Client: This site on an Rrf2 family transcriptional regulator from Parafrankia mixes greasy side chains with several arginines, across helices and loops. How does an antibody Fv satisfy both kinds of chemistry?

The target: MQLTQSTDLALRVLMLAATRTSRLTIRDLAESLDVPVTHMAKIVQRLQRLELIVTMRGRAGGVLLAPEASRARVGQIVRALEGPGEVIACDAPPCPLRCACRLRPLLRQAQESFLATLDAVTIEDLVGPPAGPVLLALAPPGRAGP

The starting Fv: VH: QVQLQESGPGLVKPSETLSLTCTVSGGSIKSFVDSWGWIRQPPGKGLEWIGSIFFTGTTYYNPSLKSRVTISVDTSKNQFSLKMNSMTAADTAVYYCARLDDDNPKGKAGIIGGPLDYWGQGTLVTVSS VL: QSALTQPPSVSGAPGQRVAISCTGSSAIIDADSDFHWYQQLPRTAPKLLIYGSNKRPSGVPDRFSGSQSGTSASLVITGLQPEDEADYFCQSADLKNKRIVFGTGTKVTVL

Modelled complex:
Amino acid sequence: MQLTQSTDLALRVLMLAATRTSRLTIRDLAESLDVPVTHMAKIVQRLQRLELIVTMRGRAGGVLLAPEASRARVGQIVRALEGPGEVIACDAPPCPLRCACRLRPLLRQAQESFLATLDAVTIEDLVGPPAGPVLLALAPPGRAGP
Amino acid sequence: QVQLQESGPGLVKPSETLSLTCTVSGGSIKSFVDSWGWIRQPPGKGLEWIGSIFFTGTTYYNPSLKSRVTISVDTSKNQFSLKMNSMTAADTAVYYCARLDDDNPKGKAGIIGGPLDYWGQGTLVTVSS
Amino acid sequence: QSALTQPPSVSGAPGQRVAISCTGSSAIIDADSDFHWYQQLPRTAPKLLIYGSNKRPSGVPDRFSGSQSGTSASLVITGLQPEDEADYFCQSADLKNKRIVFGTGTKVTVL
């Protein structure tokens, strides 16, 4: 099982934002994570809609971690970003095994075990030592407002 | 301030299904930190946790009730709900909704081990023919 | 037997100190679990009084204090006042069975 690139980047944005008290621009994030600015803008927009970050516009613009978001559970974030989809798509096209399929229930259980492991972990847990110093080194110094 | 309010029928016949809804106001049900719980208290008795839900649909149920309880969430209405099948006189109680605030997670204890910091007023449900 | 046992009642005169025990079964209660306490005035919903075993929410007087030792906890009320007459419940978690557990409850009477 593999997270989508968008989910992986969203989690990395949250980890970088959690190491800082100053804002980061979308350009700063895109450079730090080596992705196009337009792709990073989509990630930031999605995180803002989930209220995991706050954004400021204008010359003092940037991204900050939302209040309480450092305590957000990683598994709940992943569930929100990945949606309710199952590991295997038995209904499109319809599976000929239907009610007799033993694989689908097992994969559903495995997927839930994966997510449940992440539910025990918060963003602030991820950015504690040893990761915190490395994350600080990846991002440029934050930008102060005017 | 976050406020919670229970709604639903106060009288349920034996063997029927209880259906309660909790409306959250003054804050969003879409929390990646907090979950939303149902608790009951028979008259003159102690408190019993029924179950809890995150807005993503992740649920935890009291094992003693799990076979007949379903908790769900409707984020568009900022509400979560309780359904309890096969009601008996022993299920007569005040039913509360509450927010489970996970302010100090200790591994898996933090998922269900946090305090209930906001409570609804409670609604009495009587099971009687 | 209940996972969290409290005395059914305690009493004290105004100004006195009362203590409420919450005794956890070590077979059920994990020592890493926090304890929380609720005050329930007559015909009202419970109110969070102590969380994280020893922390007070804003607006709770400092005469209420909590502590934890292993799988057991204690709530202490100093300077007992008439308005403290209520039922008090502790809470912790049974991690093995993934459930929230409440104590049996204690009625505090102010003499």
């Amino acid at each position: 099982m593999q997270l989508t690139q968008s989910t992986d980047l969203a989690l990395r944005v949250l980890m970088l934002a959690a190491t800082r008290t100053s804002r980061l621009t979308i350009r700063d994030l895109a450079e730090s994570l080596d992705v196009p600015v337009t792709h990073m803008a989509k990630i930031v927009q999605r995180l803002q809609r989930l209220e995991l970050i706050v954004t400021m516009r204008g010359r003092a613009g940037g991204v900050l971690l939302a209040p309480e978001a450092s305590r957000a559970r990683v598994g709940q974030i992943v569930r929100a970003l990945e949606g309710p989809g199952e590991v295997i798509a038995c209904d499109a096209p319809p599976c000929p095994l239907r009610c007799a399929c033993r694989l689908r229930p097992l994969l559903r259980q495995a997927q839930e075990s994966f997510l449940a492991t992440l539910d025990a972990v918060t963003i602030e847990d991820l950015v504690g030592p040893p990761a915190g110093p490395v994350l600080l080194a990846l991002a440029p110094p934050g930008r102060a407002g005017p | 301030q976050v406020q919670l309010q229970e709604s639903g029928p106060g009288l349920v016949k034996p063997s029927e299904t209880l259906s309660l809804t909790c409306t959250v106001s003054g804050g969003s049900i879409k929390s990646f930190v907090d979950s939303w719980g149902w608790i009951r208290q028979p008259p003159g008795k102690g408190l019993e946790w029924i179950g809890s839900i995150f807005f993503t649909g992740t649920t935890y149920y009291n094992p003693s009730l799990k076979s007949r309880v379903t908790i769900s969430v409707d984020t568009s209405k900022n509400q979560f709900s309780l359904k309890m099948n096969s009601m008996t006189a022993a299920d007569t109680a005040v039913y509360y909704c509450a927010r489970l605030d996970d302010d100090n997670p200790k591994g898996k204890a933090g998922i269900i081990g946090g305090p209930l910091d906001y409570w609804g007023q409670g609604t009495l449900v009587t099971v009687s023919s | 037997q209940s996972a969290l046992t409290q005395p059914p009642s305690v009493s004290g005169a105004p100004g006195q100190r009362v203590a409420i025990s919450c005794t956890g079964s070590s077979a059920i209660i994990d020592a890493d679990s926090d304890f929380h306490w609720y005050q329930q005035l007559p015909r009202t919903a419970p109110k969070l009084l102590i969380y994280g075993s020893n922390k007070r929410p804003s607006g709770v007087p400092d005469r209420f204090s909590g502590s934890q030792s292993g799988t057991s906890a204690s709530l202490v009320i100093t300077g007992l006042q008439p308005e403290d007459e209520a039922d008090y419940f502790c809470q912790s978690a049974d991690l093995k069975n993934k459930r929230i557990v409440f104590g049996t409850g204690t009625k505090v009477t102010v003499l």

Consultant: Greasy surfaces need covering, while arginines need charged or hydrogen-bonding partners. All structures and mutation effects here are computed predictions, not measurements. Binder residues are marked HC or LC for heavy or light chain, numbered sequentially along each; unmarked residues belong to the target.

Initially, HC Phe32 in CDR-H1 rests against a largely nonpolar patch. CDR-H2 meets Gln76 and Arg79, while CDR-H3 aspartates pair with Arg71 and Arg73.

Client: Would LC aspartate 32 to glycine count as affinity maturation?

Consultant: No, predicted affinity stays flat. Neither residue at this CDR-L1 position makes steady contact with the target, which may be why losing the charge matters so little. The starting Fv remains the working design.

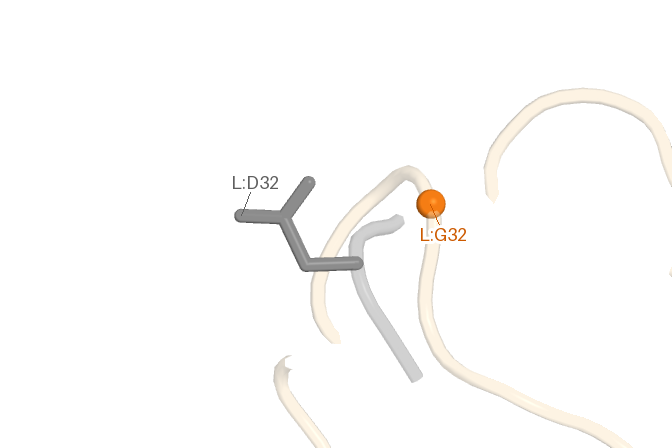
LC aspartate 32 to glycine, with no target residue near enough to draw; close-ups show old side chains in gray, new ones in orange and target residues in blue. The close-ups each come from a single predicted structure, whose polar contacts are dashed; the text follows the consensus of the predictions, so the two can differ.

Client: Is HC glycine 107 to methionine stronger, weaker or unchanged?

Consultant: Unchanged, by prediction. In CDR-H3, the glycine grazes Arg73 and Ala120, and methionine grazes only Ala120. HC Pro105 gains contact with Thr122, but the added side chain itself finds little to hold. It is not kept.

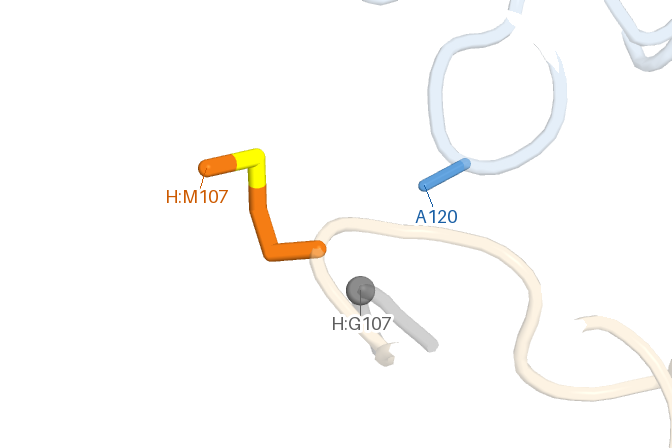
HC glycine 107 to methionine, with target Ala120.

Client: True or false: HC proline 105 to phenylalanine weakens binding.

Consultant: True, binding is predicted to weaken. Both residues only brush Arg73. Elsewhere in CDR-H3, HC Asp101 loses its salt bridge to Arg71, although HC Asp103 now leans against that arginine. Proline restricts the backbone, so it may help position the loop, and it stays.

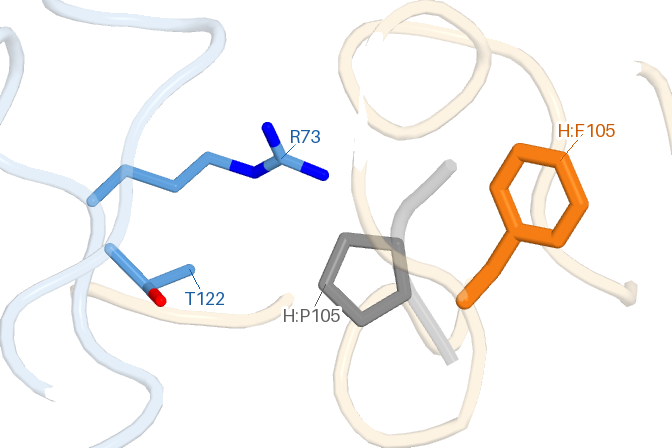
HC proline 105 to phenylalanine, with target Arg73 and Thr122.

Client: Should I expect HC aspartate 103 to tyrosine to boost binding?

Consultant: No, expect no change. The aspartate's salt bridge to Arg71 goes, and tyrosine makes no lasting contact. That bridge seems dispensable, perhaps because HC Asp101 also pairs with Arg71. With nothing gained, the aspartate remains.

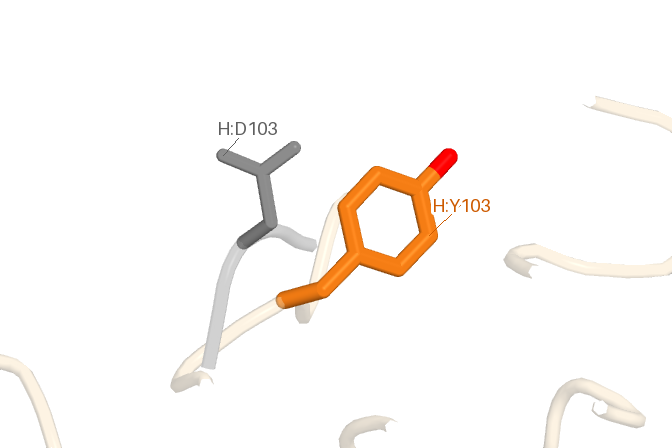
HC aspartate 103 to tyrosine, with the old binder laid onto the new pose and no target residue within drawing range.

Client: Would HC threonine 56 to lysine tighten or loosen the grip?

Consultant: Loosen it, the prediction says. This CDR-H2 threonine hydrogen-bonds to Gln76 and lies against Arg79. The lysine variant has no reliable placement, so its contacts are unknown. A long, positive side chain plausibly fits poorly beside an arginine, and threonine stays.

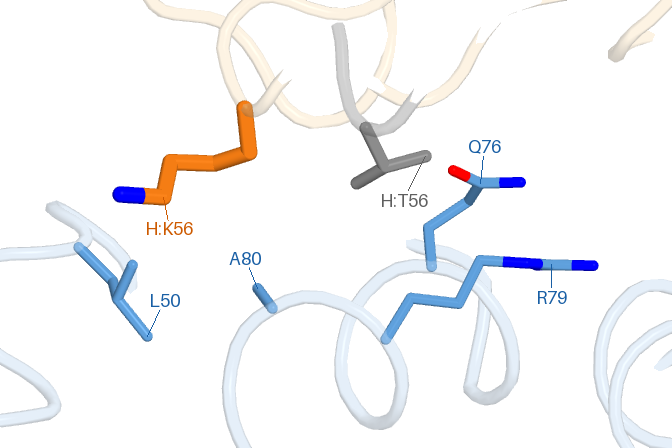
HC threonine 56 to lysine, with target Leu50, Gln76, Arg79 and Ala80.

Client: Does HC phenylalanine 54 to leucine mature affinity?

Consultant: Yes, predicted affinity improves. Both side chains sit against Gln76 from CDR-H2, and HC Phe32 actually loses a backbone hydrogen bond to Arg73. The smaller leucine may settle more comfortably against the helix, though the contacts do not explain the gain. HC Leu54 joins the working design.

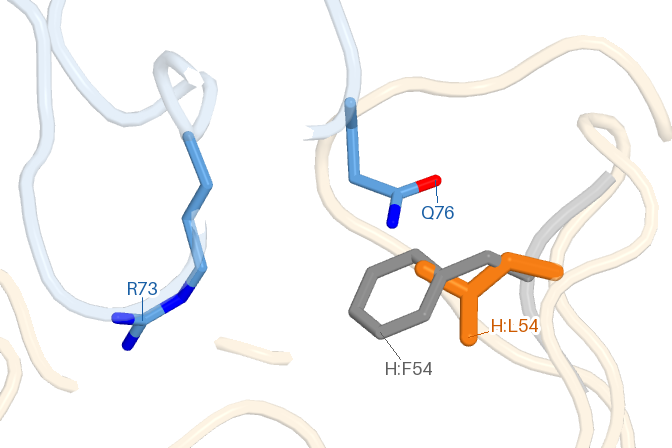
HC phenylalanine 54 to leucine, with target Arg73 and Gln76.

Client: Which bin takes HC phenylalanine 32 to threonine: stronger, weaker or no change?

Consultant: Weaker, by a large predicted margin. The ring nestles among Leu50, Leu52, Ala72, Gln76, Ile77 and Ala80; with threonine, the complex has no dependable pose. A small polar residue presumably cannot cover that greasy surface, which suggests the phenylalanine is an anchor. It stays.

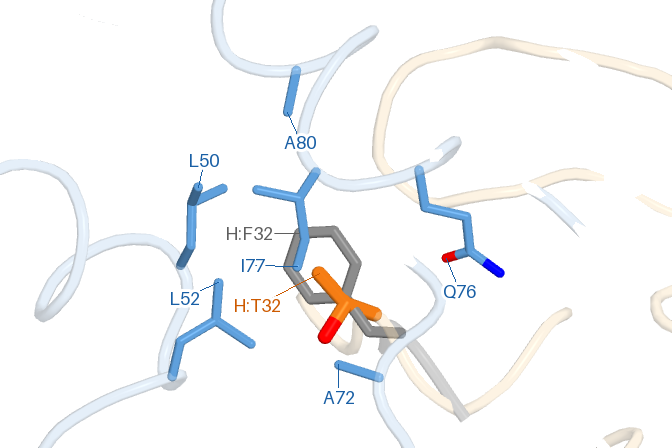
HC phenylalanine 32 to threonine, with target Leu50, Leu52, Ala72, Gln76, Ile77 and Ala80.

Client: True or false: HC glycine 110 to tyrosine makes a weaker binder.

Consultant: True, according to the prediction. Either residue only skims Arg73. HC Asp103 gains packing and a salt bridge with Arg71, but HC Asp102 loses its backbone hydrogen bond there. Glycine may permit a CDR-H3 shape that tyrosine disturbs, and it is retained.

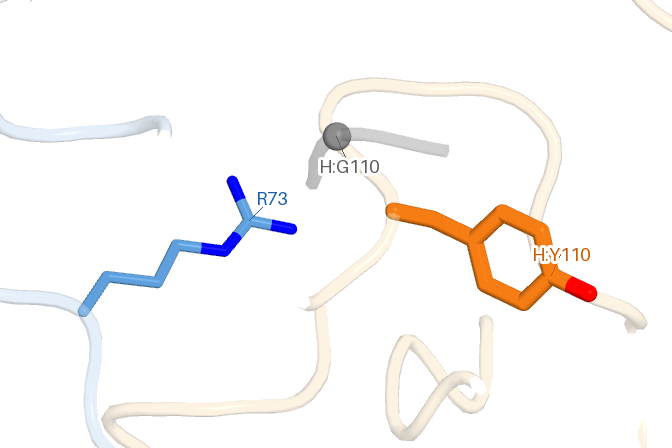
HC glycine 110 to tyrosine, with target Arg73.

Client: Is a boost likely from HC threonine 56 to methionine?

Consultant: No, expect a decline. Methionine touches Gln76 but gives up threonine's hydrogen bond to it and the contact with Arg79. The pose shifts, and the backbone hydrogen bond between HC Asp102 and Arg71 disappears. Greasy contact seems a poor substitute for the hydroxyl, so the working design stands.

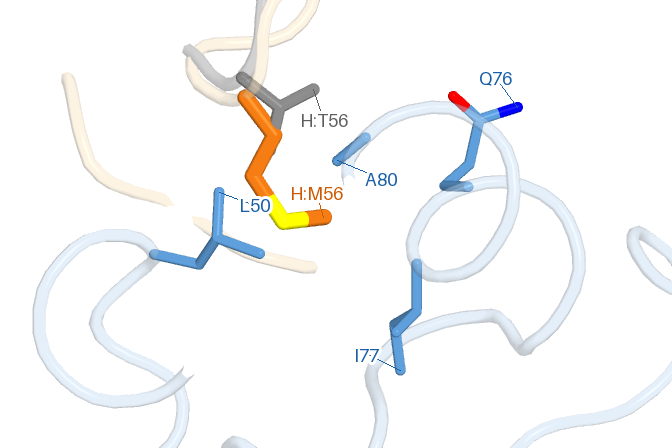
HC threonine 56 to methionine, with the old binder laid onto the new pose and target Leu50, Gln76, Ile77 and Ala80.

Client: And HC threonine 56 to aspartate: tighter or looser?

Consultant: Far looser, as modelled. Threonine's contacts with Gln76 and Arg79 give way to no trustworthy arrangement, even though an acid might seem a natural partner for arginine. Since positive, greasy and negative replacements all fare worse, the position probably needs threonine's compact shape and neutral hydroxyl. It stays.

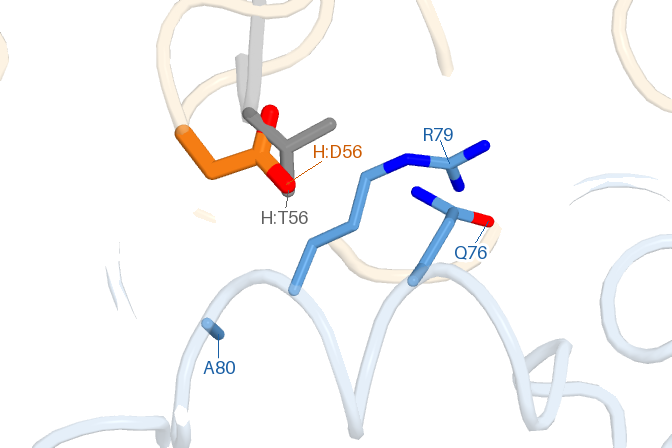
HC threonine 56 to aspartate, with target Gln76, Arg79 and Ala80.

Client: Would HC asparagine 104 to phenylalanine be an affinity-maturing mutation?

Consultant: No, it sharply erodes predicted affinity. In the working design, this CDR-H3 asparagine makes a backbone hydrogen bond with Arg73. The variant cannot be placed with confidence, so I can only suspect that the ring upsets the local loop shape. It is dropped.

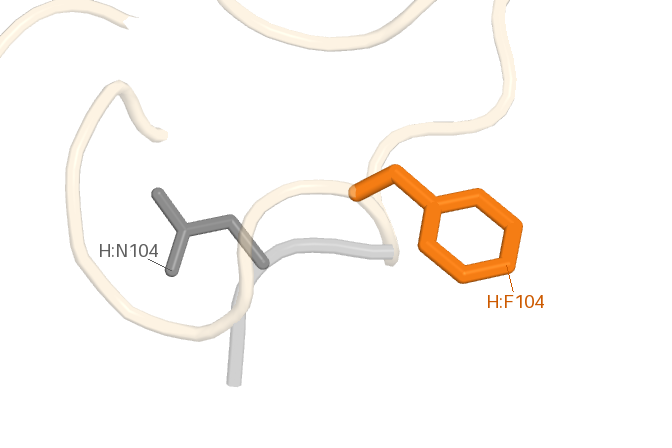
HC asparagine 104 to phenylalanine, with the variant laid onto the earlier design's pose and no target residue near enough to draw.

Client: How would you sort HC asparagine 104 to tryptophan?

Consultant: As a weaker binder, by prediction. The hydrogen bond with Arg73 fades to a glancing touch. HC Asp101 also loses its salt bridge to Arg71, and HC Ile111 comes away from Arg73 and Asp119. Both aromatics seem to disrupt the loop, although size alone cannot explain it, since the larger tryptophan costs less. Asparagine remains.

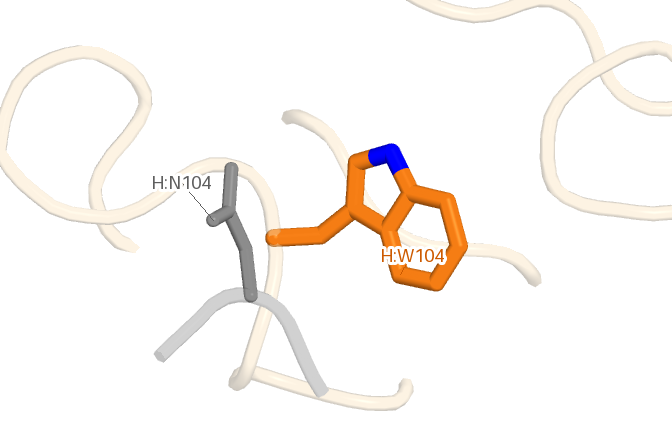
HC asparagine 104 to tryptophan, with no target residue close enough to show.

Client: True or false: HC isoleucine 111 to phenylalanine weakens the binder.

Consultant: False; predicted binding barely shifts. This CDR-H3 position keeps its contact with Arg73 and trades Asp119 for Gln76, while HC Lys106 gains a salt bridge to Asp125. Either hydrophobic side chain apparently serves, and the working design keeps isoleucine.

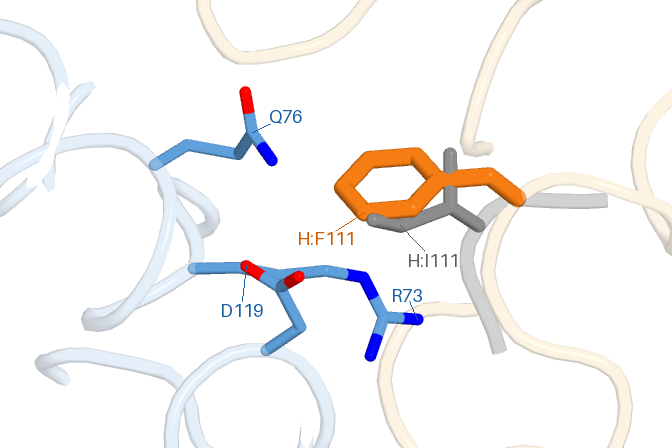
HC isoleucine 111 to phenylalanine, with target Arg73, Gln76 and Asp119.

Client: Should LC leucine 95 to valine boost binding?

Consultant: No change is expected. Neither residue holds onto the target from this spot in CDR-L3. HC Phe55 gains contact with Ala80 while HC Ile111 loses Asp119, shifts that may offset each other. The mutation is left out.

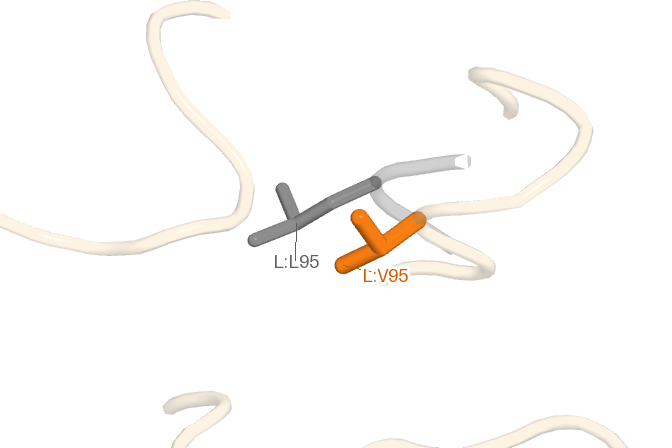
LC leucine 95 to valine, with no target residue within drawing range.

Client: Does HC lysine 108 to isoleucine tighten or loosen the hold?

Consultant: It is predicted to tighten it. Lysine has no stable contact, whereas isoleucine settles against Ala120, and neighboring HC Gly107 gains a backbone hydrogen bond with Arg73. A branched hydrocarbon suits alanine's methyl group and may steady CDR-H3; shedding positive charge near arginines could also help. HC Ile108 joins HC Leu54 in the working design.

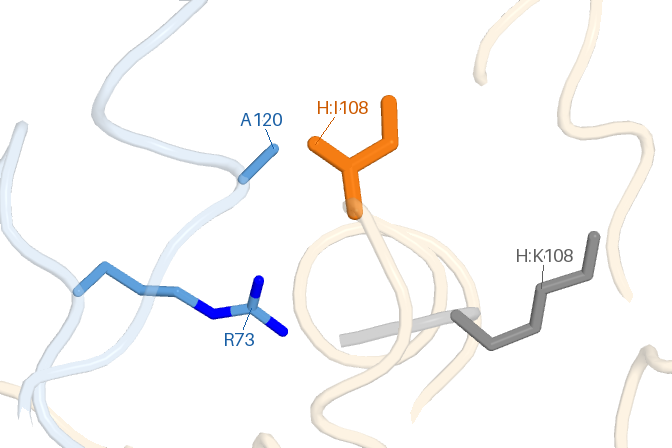
HC lysine 108 to isoleucine, with the old binder laid onto the new pose and target Arg73 and Ala120.

Client: Would HC glycine 107 to tyrosine mature affinity?

Consultant: No, predicted affinity falls. The backbone hydrogen bond with Arg73 survives, but HC Ile108 loses Ala120. Methionine was tolerated here before that isoleucine arrived, so the cost may lie in displacing the neighbor rather than in any strict need for glycine. This round leaves the working design unchanged.

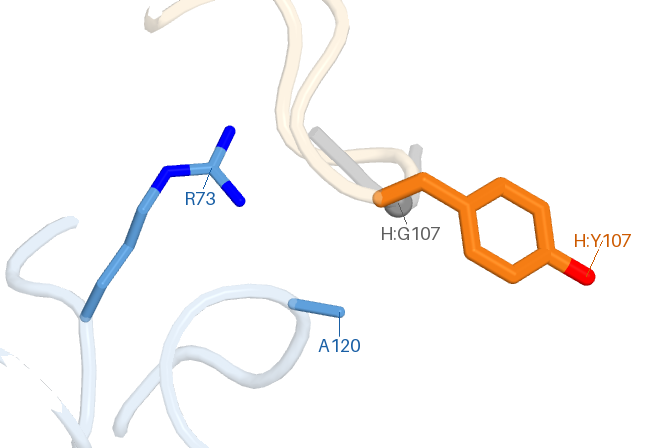
HC glycine 107 to tyrosine, with target Arg73 and Ala120.

Client: Which design comes out best overall?

Consultant: The one carrying HC phenylalanine 54 to leucine and HC lysine 108 to isoleucine. It is predicted to bind far better than the start, with a confidently modelled interface.

Its sequence: VH: QVQLQESGPGLVKPSETLSLTCTVSGGSIKSFVDSWGWIRQPPGKGLEWIGSILFTGTTYYNPSLKSRVTISVDTSKNQFSLKMNSMTAADTAVYYCARLDDDNPKGIAGIIGGPLDYWGQGTLVTVSS VL: QSALTQPPSVSGAPGQRVAISCTGSSAIIDADSDFHWYQQLPRTAPKLLIYGSNKRPSGVPDRFSGSQSGTSASLVITGLQPEDEADYFCQSADLKNKRIVFGTGTKVTVL

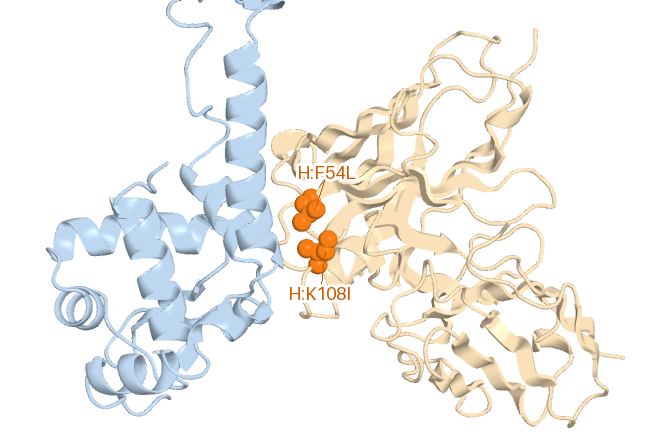
The whole final complex, with the target pale blue, the binder pale orange and side chains that differ from the start as orange spheres.

Client: So what does this target want from a binder?

Consultant: The predictions favor an interface carried by the heavy chain. They want a large hydrophobic anchor, HC Phe32, on the patch around Leu50, Leu52 and Ile77. Beside Gln76 they prefer HC Leu54 to phenylalanine, and a small, neutral hydrogen-bonding residue, HC Thr56. HC Thr58, never varied, also bonds to Gln76 and Arg79.

In CDR-H3, the favored design pairs HC Asp101 with Arg71 and HC Asp102 with Arg73, and makes backbone hydrogen bonds with Arg73 through HC Asn104 and HC Gly107. Hydrophobic side chains complete it: HC Ile108 on Ala120, and isoleucine or phenylalanine at HC 111 against Arg73.

The predictions argue against a small polar residue at the anchor, charge or length at HC 56, and aromatics at HC 104, 105 and 110, or at HC 107 beside HC Ile108. Added bulk there brings no firm new packing and tends to cost contacts the loop already makes.